Minibinder substitutions against a basic surface of an HNH endonuclease

The site on this HNH endonuclease posed a problem of charge and shape. Its strands and loops were crowded with lysines and arginines, with tryptophans among them and a strand edge open to backbone pairing. A binder had to accommodate long, flexible cations alongside flat aromatic rings.

Target sequence: MEFRSIDGYEGIYEVCSDGTIWTCHGKTTYSNYHGKIKKRVWKRRQIKPQIQKRVRSKHSDKRVKLWKDKRMKTHLVSRLVATAFIPNPENKGFVNHKNGNPLDNSVENLEWTTRSENQLHALKTGLMSASKKVKLKSLANGNEYQFCSLAEASRFLGKNHGFLSRKLKDGKNIKGYEITLV

Starting minibinder, 94 residues: MKLLYFENSEELIEELEENGIKNPKEKLKEGLENQSGFYVFEFDEPVDEDFDEEEFGEEYSDLFDVDDDEEVVMVPLEDEDGDLVYQVFAIRPR

Here is the predicted structure of the unmutated complex.
């Protein structure tokens, strides 16, 4: 288990190789009370992450709110860990969770990726899960068709990629078909 | 303590002037750039000596909906006696 400083937050916050965020030992703040400057040395503590559910994913991500110079910014824990521990000489823009669990931000589970690599990994993970996500049943003849995505099913119907997603969001049926999500 | 919201700096400055804050535009300079809104805590009683601005910010920052491309800037406002009257949280682009 190893700790490293977070870029831009030196002496304030640090990141652990297990995916946790902590205040630095000796973190110090100053306040002014009626012209009297008061110094406070903080005890080392873990920063509680927020788990934010993504709209299009059944997994949440972890985020922390970090304060510096009276400013607060929200940071993805995965990026803090990867920036601190994983060299990125090719300056890749994305951080991927190798086991597909976005709540597991241990260094061993993280890697820098490109958009293309990230899309390929998502496809492989979907294929390895081996489940169909969408079923269309024809009301005319009872035939059933299965697809891995709403976009794929939409294209089967001769529509744009977002057709079924919009219909389901609006609670509307598709003429001639019954839709079931698996 | 009361929580107030102002859509723009003009509304906030009027409130601050009505409540005796001197030169509120100058005191909000950092918080006035590229503003989307202001969350303001108004204190009814003087804060005590143990009040810590960062601890207050950490305690209440979860009340704000702040997007990934935004940041919060905290601006304390005191009266002429040095008592903290307002704690302003301005949301702006990162």
């Amino acid at each position: 288990m190893e700790f490293r400083s977070i870029d831009g937050y030196e002496g304030i916050y640090e990141v652990c190789s297990d995916g946790t965020i902590w205040t630095c030992h000796g973190k110090t703040t100053y306040s002014n009370y009626h012209g009297k400057i008061k110094k406070r040395v903080w005890k080392r503590r873990q920063i509680k992450p927020q788990i934010q559910k993504r709209v299009r994913s059944k997994h949440s991500d972890k985020r922390v709110k970090l304060w510096k110079d009276k400013r607060m910014k929200t940071h993805l824990v995965s990026r803090l860990v990867a920036t601190a521990f994983i060299p990125n000489p090719e300056n890749k823009g994305f951080v991927n969770h190798k086991n597909g669990n976005p709540l597991d931000n241990s260094v061993e589970n993280l890697e820098w990726t490109t958009r293309s690599e990230n899309q390929l990994h998502a496809l492989k993970t979907g294929l390895m899960s081996a489940s169909k996500k969408v079923k269309l049943k024809s009301l005319a003849n009872g035939n059933e068709y299965q697809f891995c995505s709403l976009a794929e099913a939409s294209r089967f119907l001769g529509k744009n990629h977002g057709f079924l997603s919009r219909k389901l969001k609006d609670g509307k049926n598709i003429k001639g078909y019954e839709i079931t999500l698996v | 303590m009361k929580l107030l919201y102002f859509e723009n700096s003009e509304e906030l400055i009027e409130e601050l002037e009505e409540n005796g804050i001197k030169n509120p535009k100058e005191k909000l300079k950092e918080g006035l750039e590229n503003q989307s809104g202001f969350y303001v805590f108004e204190f009814d009683e003087p804060v005590d000596e143990d009040f810590d601005e960062e601890e207050f910010g950490e305690e209440y920052s979860d009340l704000f909906d702040v997007d990934d491309d935004e940041e919060v800037v905290m601006v304390p406002l005191e009266d002429e006696d040095g008592d903290l009257v307002y704690q302003v949280f301005a949301i702006r682009p990162r």

Every structure and binding outcome described here was computed rather than measured.

In the starting model, the binder's acidic helix 3 faced target Lys27, Arg40, Arg45 and Lys70, while its strand 3 made backbone hydrogen bonds with target Lys70 and Met72. Both elements, along with binder Phe89, rested against target Trp67. Each mutant was made from the best design so far, the incumbent, and compared with it.

G57K/M74W was expected to hurt badly. Binder Gly57 in helix 3 had only grazed target Trp67, while Met74 in strand 3 had lain against target Trp67 and Lys70. The mutant could not be placed reliably. Two larger side chains may have crowded the same indole, but their effects could not be separated.

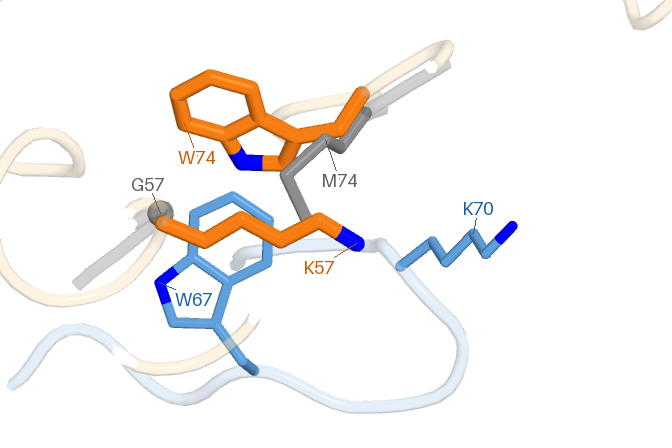
G57K/M74W laid onto the incumbent's pose near target Trp67 and Lys70, with old side chains gray, new ones orange and target residues blue. These views use one predicted model apiece and draw its polar contacts as dashes; only those that persist from model to model count as bonds in the text.

E55L/E58D was also expected to hurt severely. From helix 3, binder Glu55 had formed a salt bridge with target Arg40, and Glu58 had bridged to target Lys27 and Arg45. No dependable complex emerged. Leucine has no charge and aspartate has less reach than glutamate, so weakened ion pairing was a plausible cause.

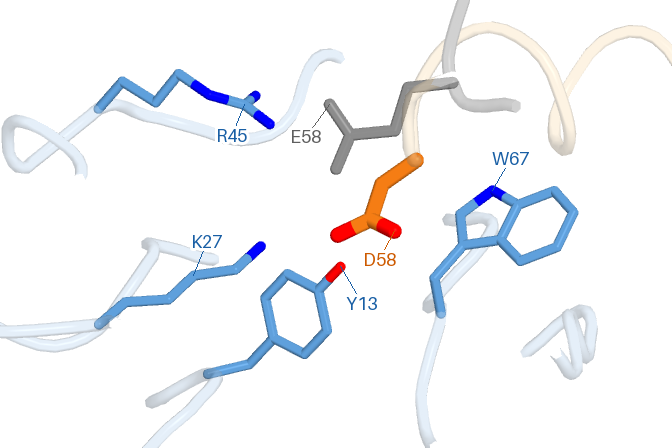
E58D laid onto the incumbent's pose, with target Tyr13, Lys27, Arg45 and Trp67.

Two loop substitutions, E49G/D68Y, were expected to hurt greatly. Binder Glu49 had touched target Tyr33 and paired with Lys38, while binder Asp68 had paired with target Arg63. The mutant's position was uncertain, perhaps because both loops lost their charged tethers at once.

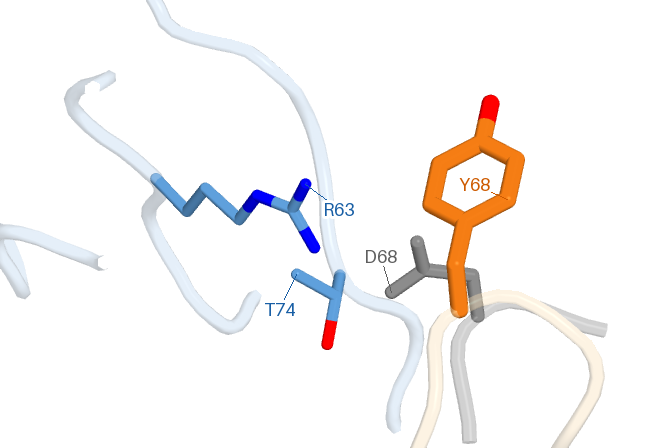
D68Y beside target Arg63 and Thr74.

E55L/G57N/D68S was expected to hurt, though less drastically. The binder shifted, and its Leu55 lay against target Ala151 and Arg155, whereas the glutamate had met Arg40 and Trp42. Binder Asn57 found no lasting partner, Ser68 merely brushed target Arg56 in place of the Arg63 salt bridge, and binder Val73 left target Arg71. The lost carboxylates may have helped set the original orientation.

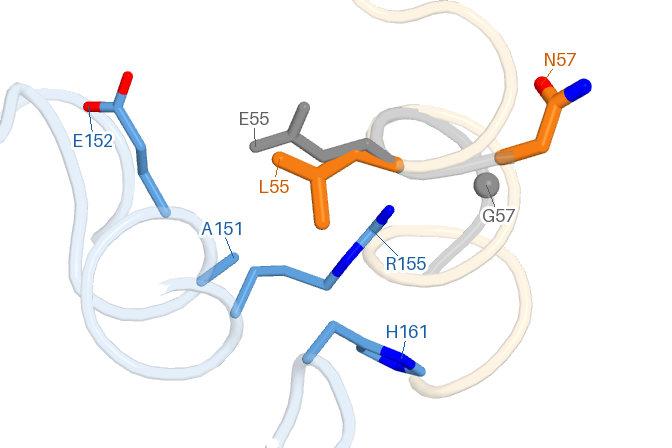
E55L and G57N near target Ala151, Glu152, Arg155 and His161, with the old binder laid onto the new pose.

V66S/M74Q was likewise expected to hurt. Binder loop position 66 stayed at the fringe of the interface. Binder Gln74 kept methionine's packing against target Trp67 and Lys70 and its backbone bond to Lys70, and binder Ser61 even gained a hydrogen bond to Trp67. The contacts did not explain the decline, although partly burying a polar amide could have carried a cost.

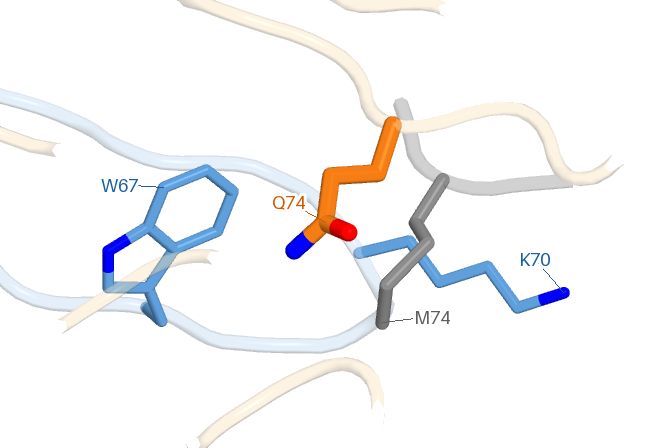
M74Q next to target Trp67 and Lys70.

The triple mutant E53N/E71I/R94L was expected to hurt a great deal. Binder Glu53 in helix 3 had paired with target Lys70, and Glu71 in strand 3 with target Arg71. The binder's terminal Arg94 had leaned on target Lys73 and hydrogen-bonded to the Thr74 backbone. No trustworthy placement remained. Removing acids from beside adjacent target cations seemed a likely reason, without singling out either substitution.

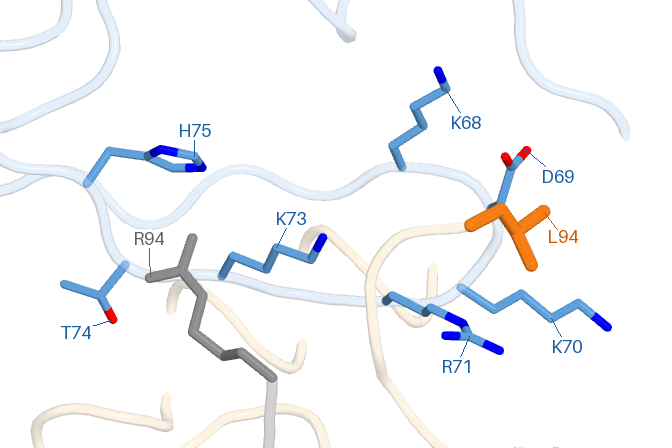
R94L laid onto the incumbent's pose, near target residues including Arg71, Lys73, Thr74 and His75.

D48S/G57A/R94Q was expected to help, and it became the incumbent. Binder Ala57 now packed against target Trp67, which glycine had hardly reached, and binder Ser61 gained a hydrogen bond to the same tryptophan. In the binder's loops, Ser48 only skimmed target Tyr33, as aspartate had, and Gln94 stayed against target Lys73 but lost the bond to Thr74. Alanine offers a small nonpolar surface and favors a helix more than glycine does, while removing arginine could have eased repulsion from a basic surface. No substitution could be credited alone.

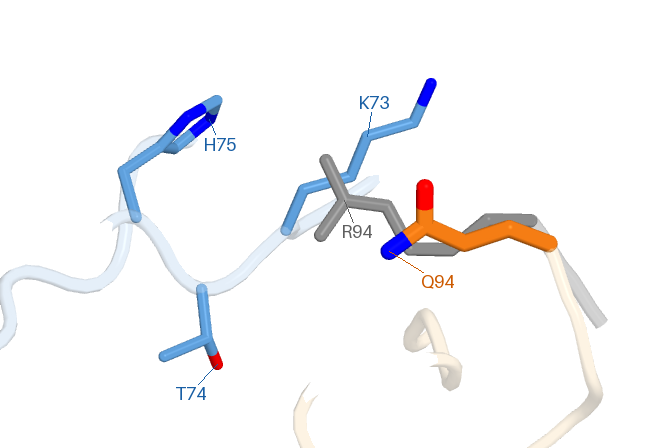
R94Q with target Lys73, Thr74 and His75.

On this new background, D68F/V72F was expected to hurt sharply. Binder Asp68 had paired with target Arg63, and Val72 in strand 3 had fitted against target Trp67 and Met72 while bonding to the Met72 backbone. The mutant had no reliable binding mode. A ring may have been too bulky at the strand pairing, and the Arg63 partner was gone, as in the earlier tyrosine and serine mutants.

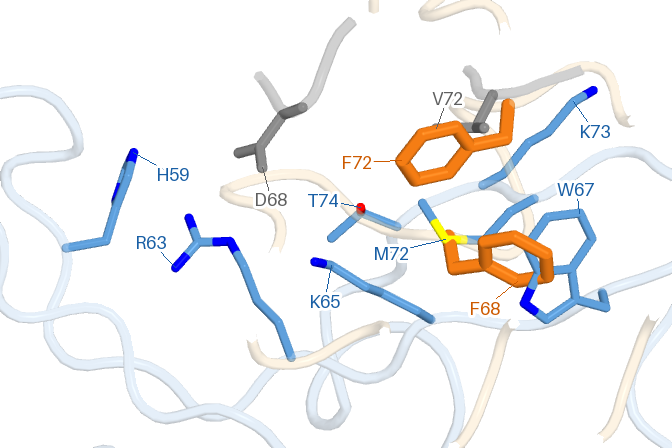
D68F/V72F laid onto the incumbent's pose, near target residues including Arg63, Lys65, Trp67 and Met72.

Q35A/E42R was expected to help, and both substitutions were carried forward. Neither binder position, 35 in a loop or 42 in strand 2, made a persistent contact with the target before or after. The interface therefore offered no explanation, and an effect on the binder's own fold remained a conjecture.

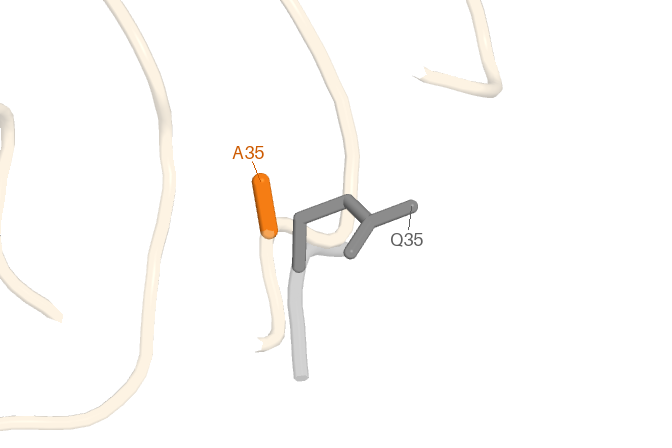
Q35A on the binder, with no target residue near enough to be drawn.

V72S/D81G was expected to hurt considerably. Binder Ser72 still touched target Met72 and bonded to its backbone, and Gly81 in a binder loop kept the backbone hydrogen bond to target His34. Yet the binder moved, its Glu71 settling against target Arg71 and its Ser61 losing the bond to target Trp67. Serine also lacked valine's contact with Trp67. Losing a nonpolar, strand-favoring side chain may have loosened the fit, as may the added flexibility of glycine.

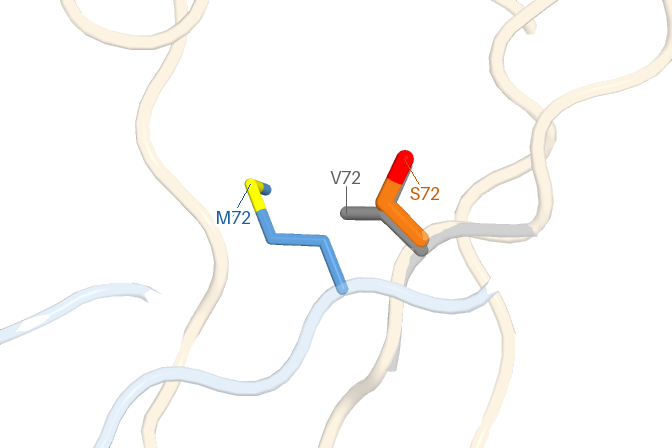
V72S beside target Met72, with the old binder laid onto the new pose.

E30A/E54Y was expected to make little difference, so the incumbent stayed. Binder loop residue 30 gave up its salt bridge with target Arg71. In helix 3, Glu54 had paired with target Lys27 and touched Trp42, whereas Tyr54 lay against target Thr29, Trp67 and Lys70 and bonded to the Lys70 backbone. Among other rearrangements, binder Asp52 exchanged its salt bridge with target Arg40 for a hydrogen bond to Thr29. Gains and losses appeared roughly to cancel.

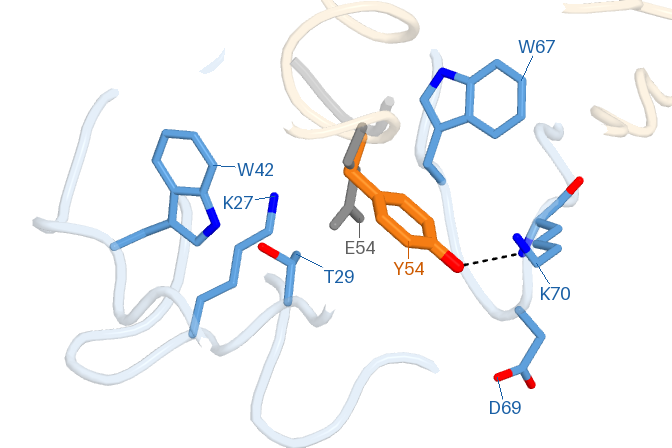
E54Y among target Lys27, Thr29, Trp42, Trp67, Asp69 and Lys70.

The single substitution S61Q was expected to help and gave the next incumbent. Gln61, in binder helix 3, preserved serine's backbone hydrogen bond to target Lys65 and its hydrogen bond to Trp67, and added packing against Lys65. Binder Asp62 gained a salt bridge with that lysine and Glu54 gained contact with target Trp67, although Glu55 lost contact with target Trp42. The longer polar side chain probably helped by lying along the lysine while still satisfying the tryptophan.

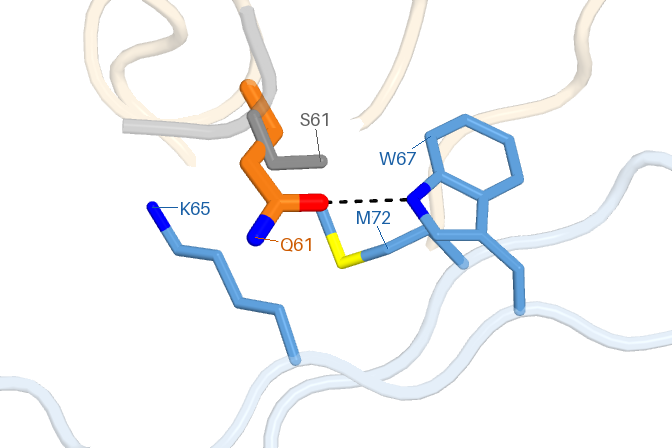
S61Q with target Lys65, Trp67 and Met72.

D52E/E71K was expected to hurt badly. Binder Asp52, in a loop, had paired with target Arg40, and binder Glu71 had rested against target Arg71 and Lys73, forming a salt bridge with the arginine. The complex could no longer be modelled with confidence. Reversing a charge beside those cations was the more obvious suspect, though the longer acid at 52 may have contributed.

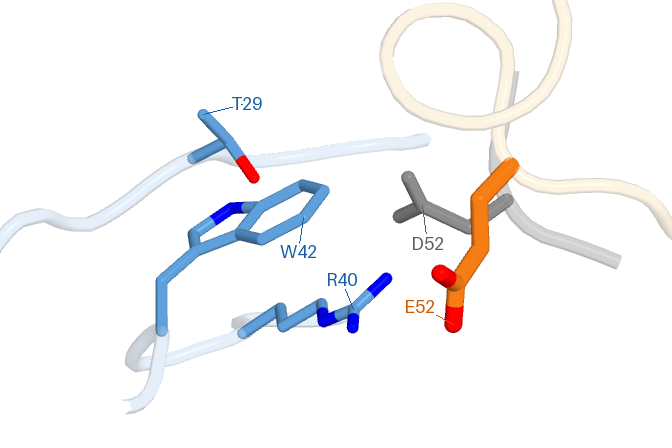
D52E laid onto the incumbent's pose, with target Thr29, Arg40 and Trp42.

On its own, E71W was expected to hurt severely. Tryptophan could not replace the salt bridge from binder Glu71 to target Arg71, and no credible placement was found. Indole rings can stack with cations, but this isolated substitution suggested that the position needed glutamate's charge, its smaller bulk, or both.

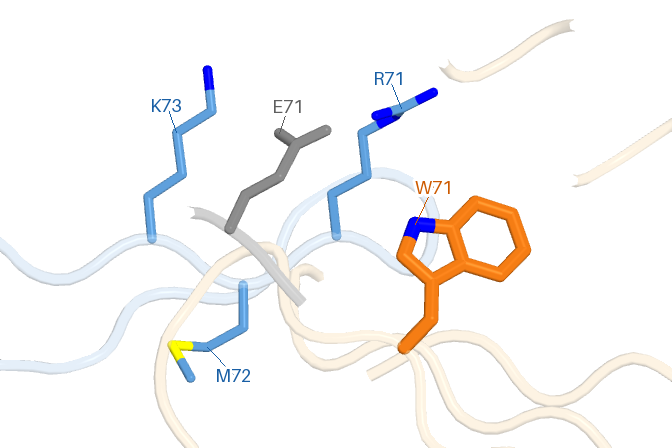
E71W laid onto the incumbent's pose, beside target Arg71, Met72 and Lys73.

E71Y/R92D was expected to hurt greatly as well. Arg92 in binder strand 4 had sat close to the like charge of target Arg71, the salt-bridge partner of binder Glu71. The mutant's binding mode was unresolved. An aspartate at 92 might have relieved that repulsion, but it apparently could not make up for an aromatic residue at 71, and it was never tried alone.

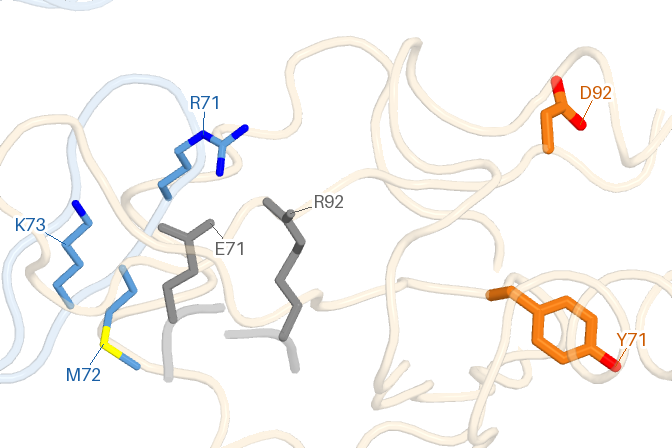
E71Y/R92D laid onto the incumbent's pose, with target Arg71, Met72 and Lys73.

The best design overall carried Q35A/E42R/D48S/G57A/S61Q/R94Q, which together were expected to help greatly relative to the start, and its interface was predicted with confidence.

Final sequence: MKLLYFENSEELIEELEENGIKNPKEKLKEGLENASGFYVFRFDEPVSEDFDEEEFAEEYQDLFDVDDDEEVVMVPLEDEDGDLVYQVFAIRPQ

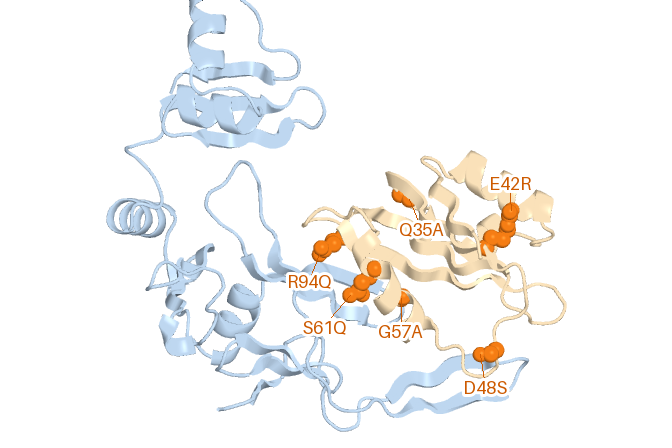
The whole final complex, with the target pale blue, the binder pale orange and side chains that differ from the start as orange spheres.

For this target, the predictions favored an acidic binder face around a close fit to target Trp67. Binder Glu71, opposite target Arg71, had the clearest support, since every mutant replacing it fared far worse. Binder Asp52 and Glu55 paired with target Arg40, Glu53 with Lys70, Glu58 with Arg45 and Asp68 with Arg63. Keeping these acids was favored too, though that evidence came from combined substitutions. Some salt bridges were dispensable, since binder Glu30 and Glu54 were replaced together with little predicted change.

Around target Trp67 and the adjoining strand edge, the predictions favored a small alanine at binder position 57, a long neutral glutamine at 61, and nonpolar Val72 and Met74 on the paired strand, with Phe89 alongside. They disfavored mutants that stripped acids from several anchoring sites, put bulky rings or polar side chains at binder positions 72 and 74, or placed a hydrophobic, aromatic or positive residue at binder position 71.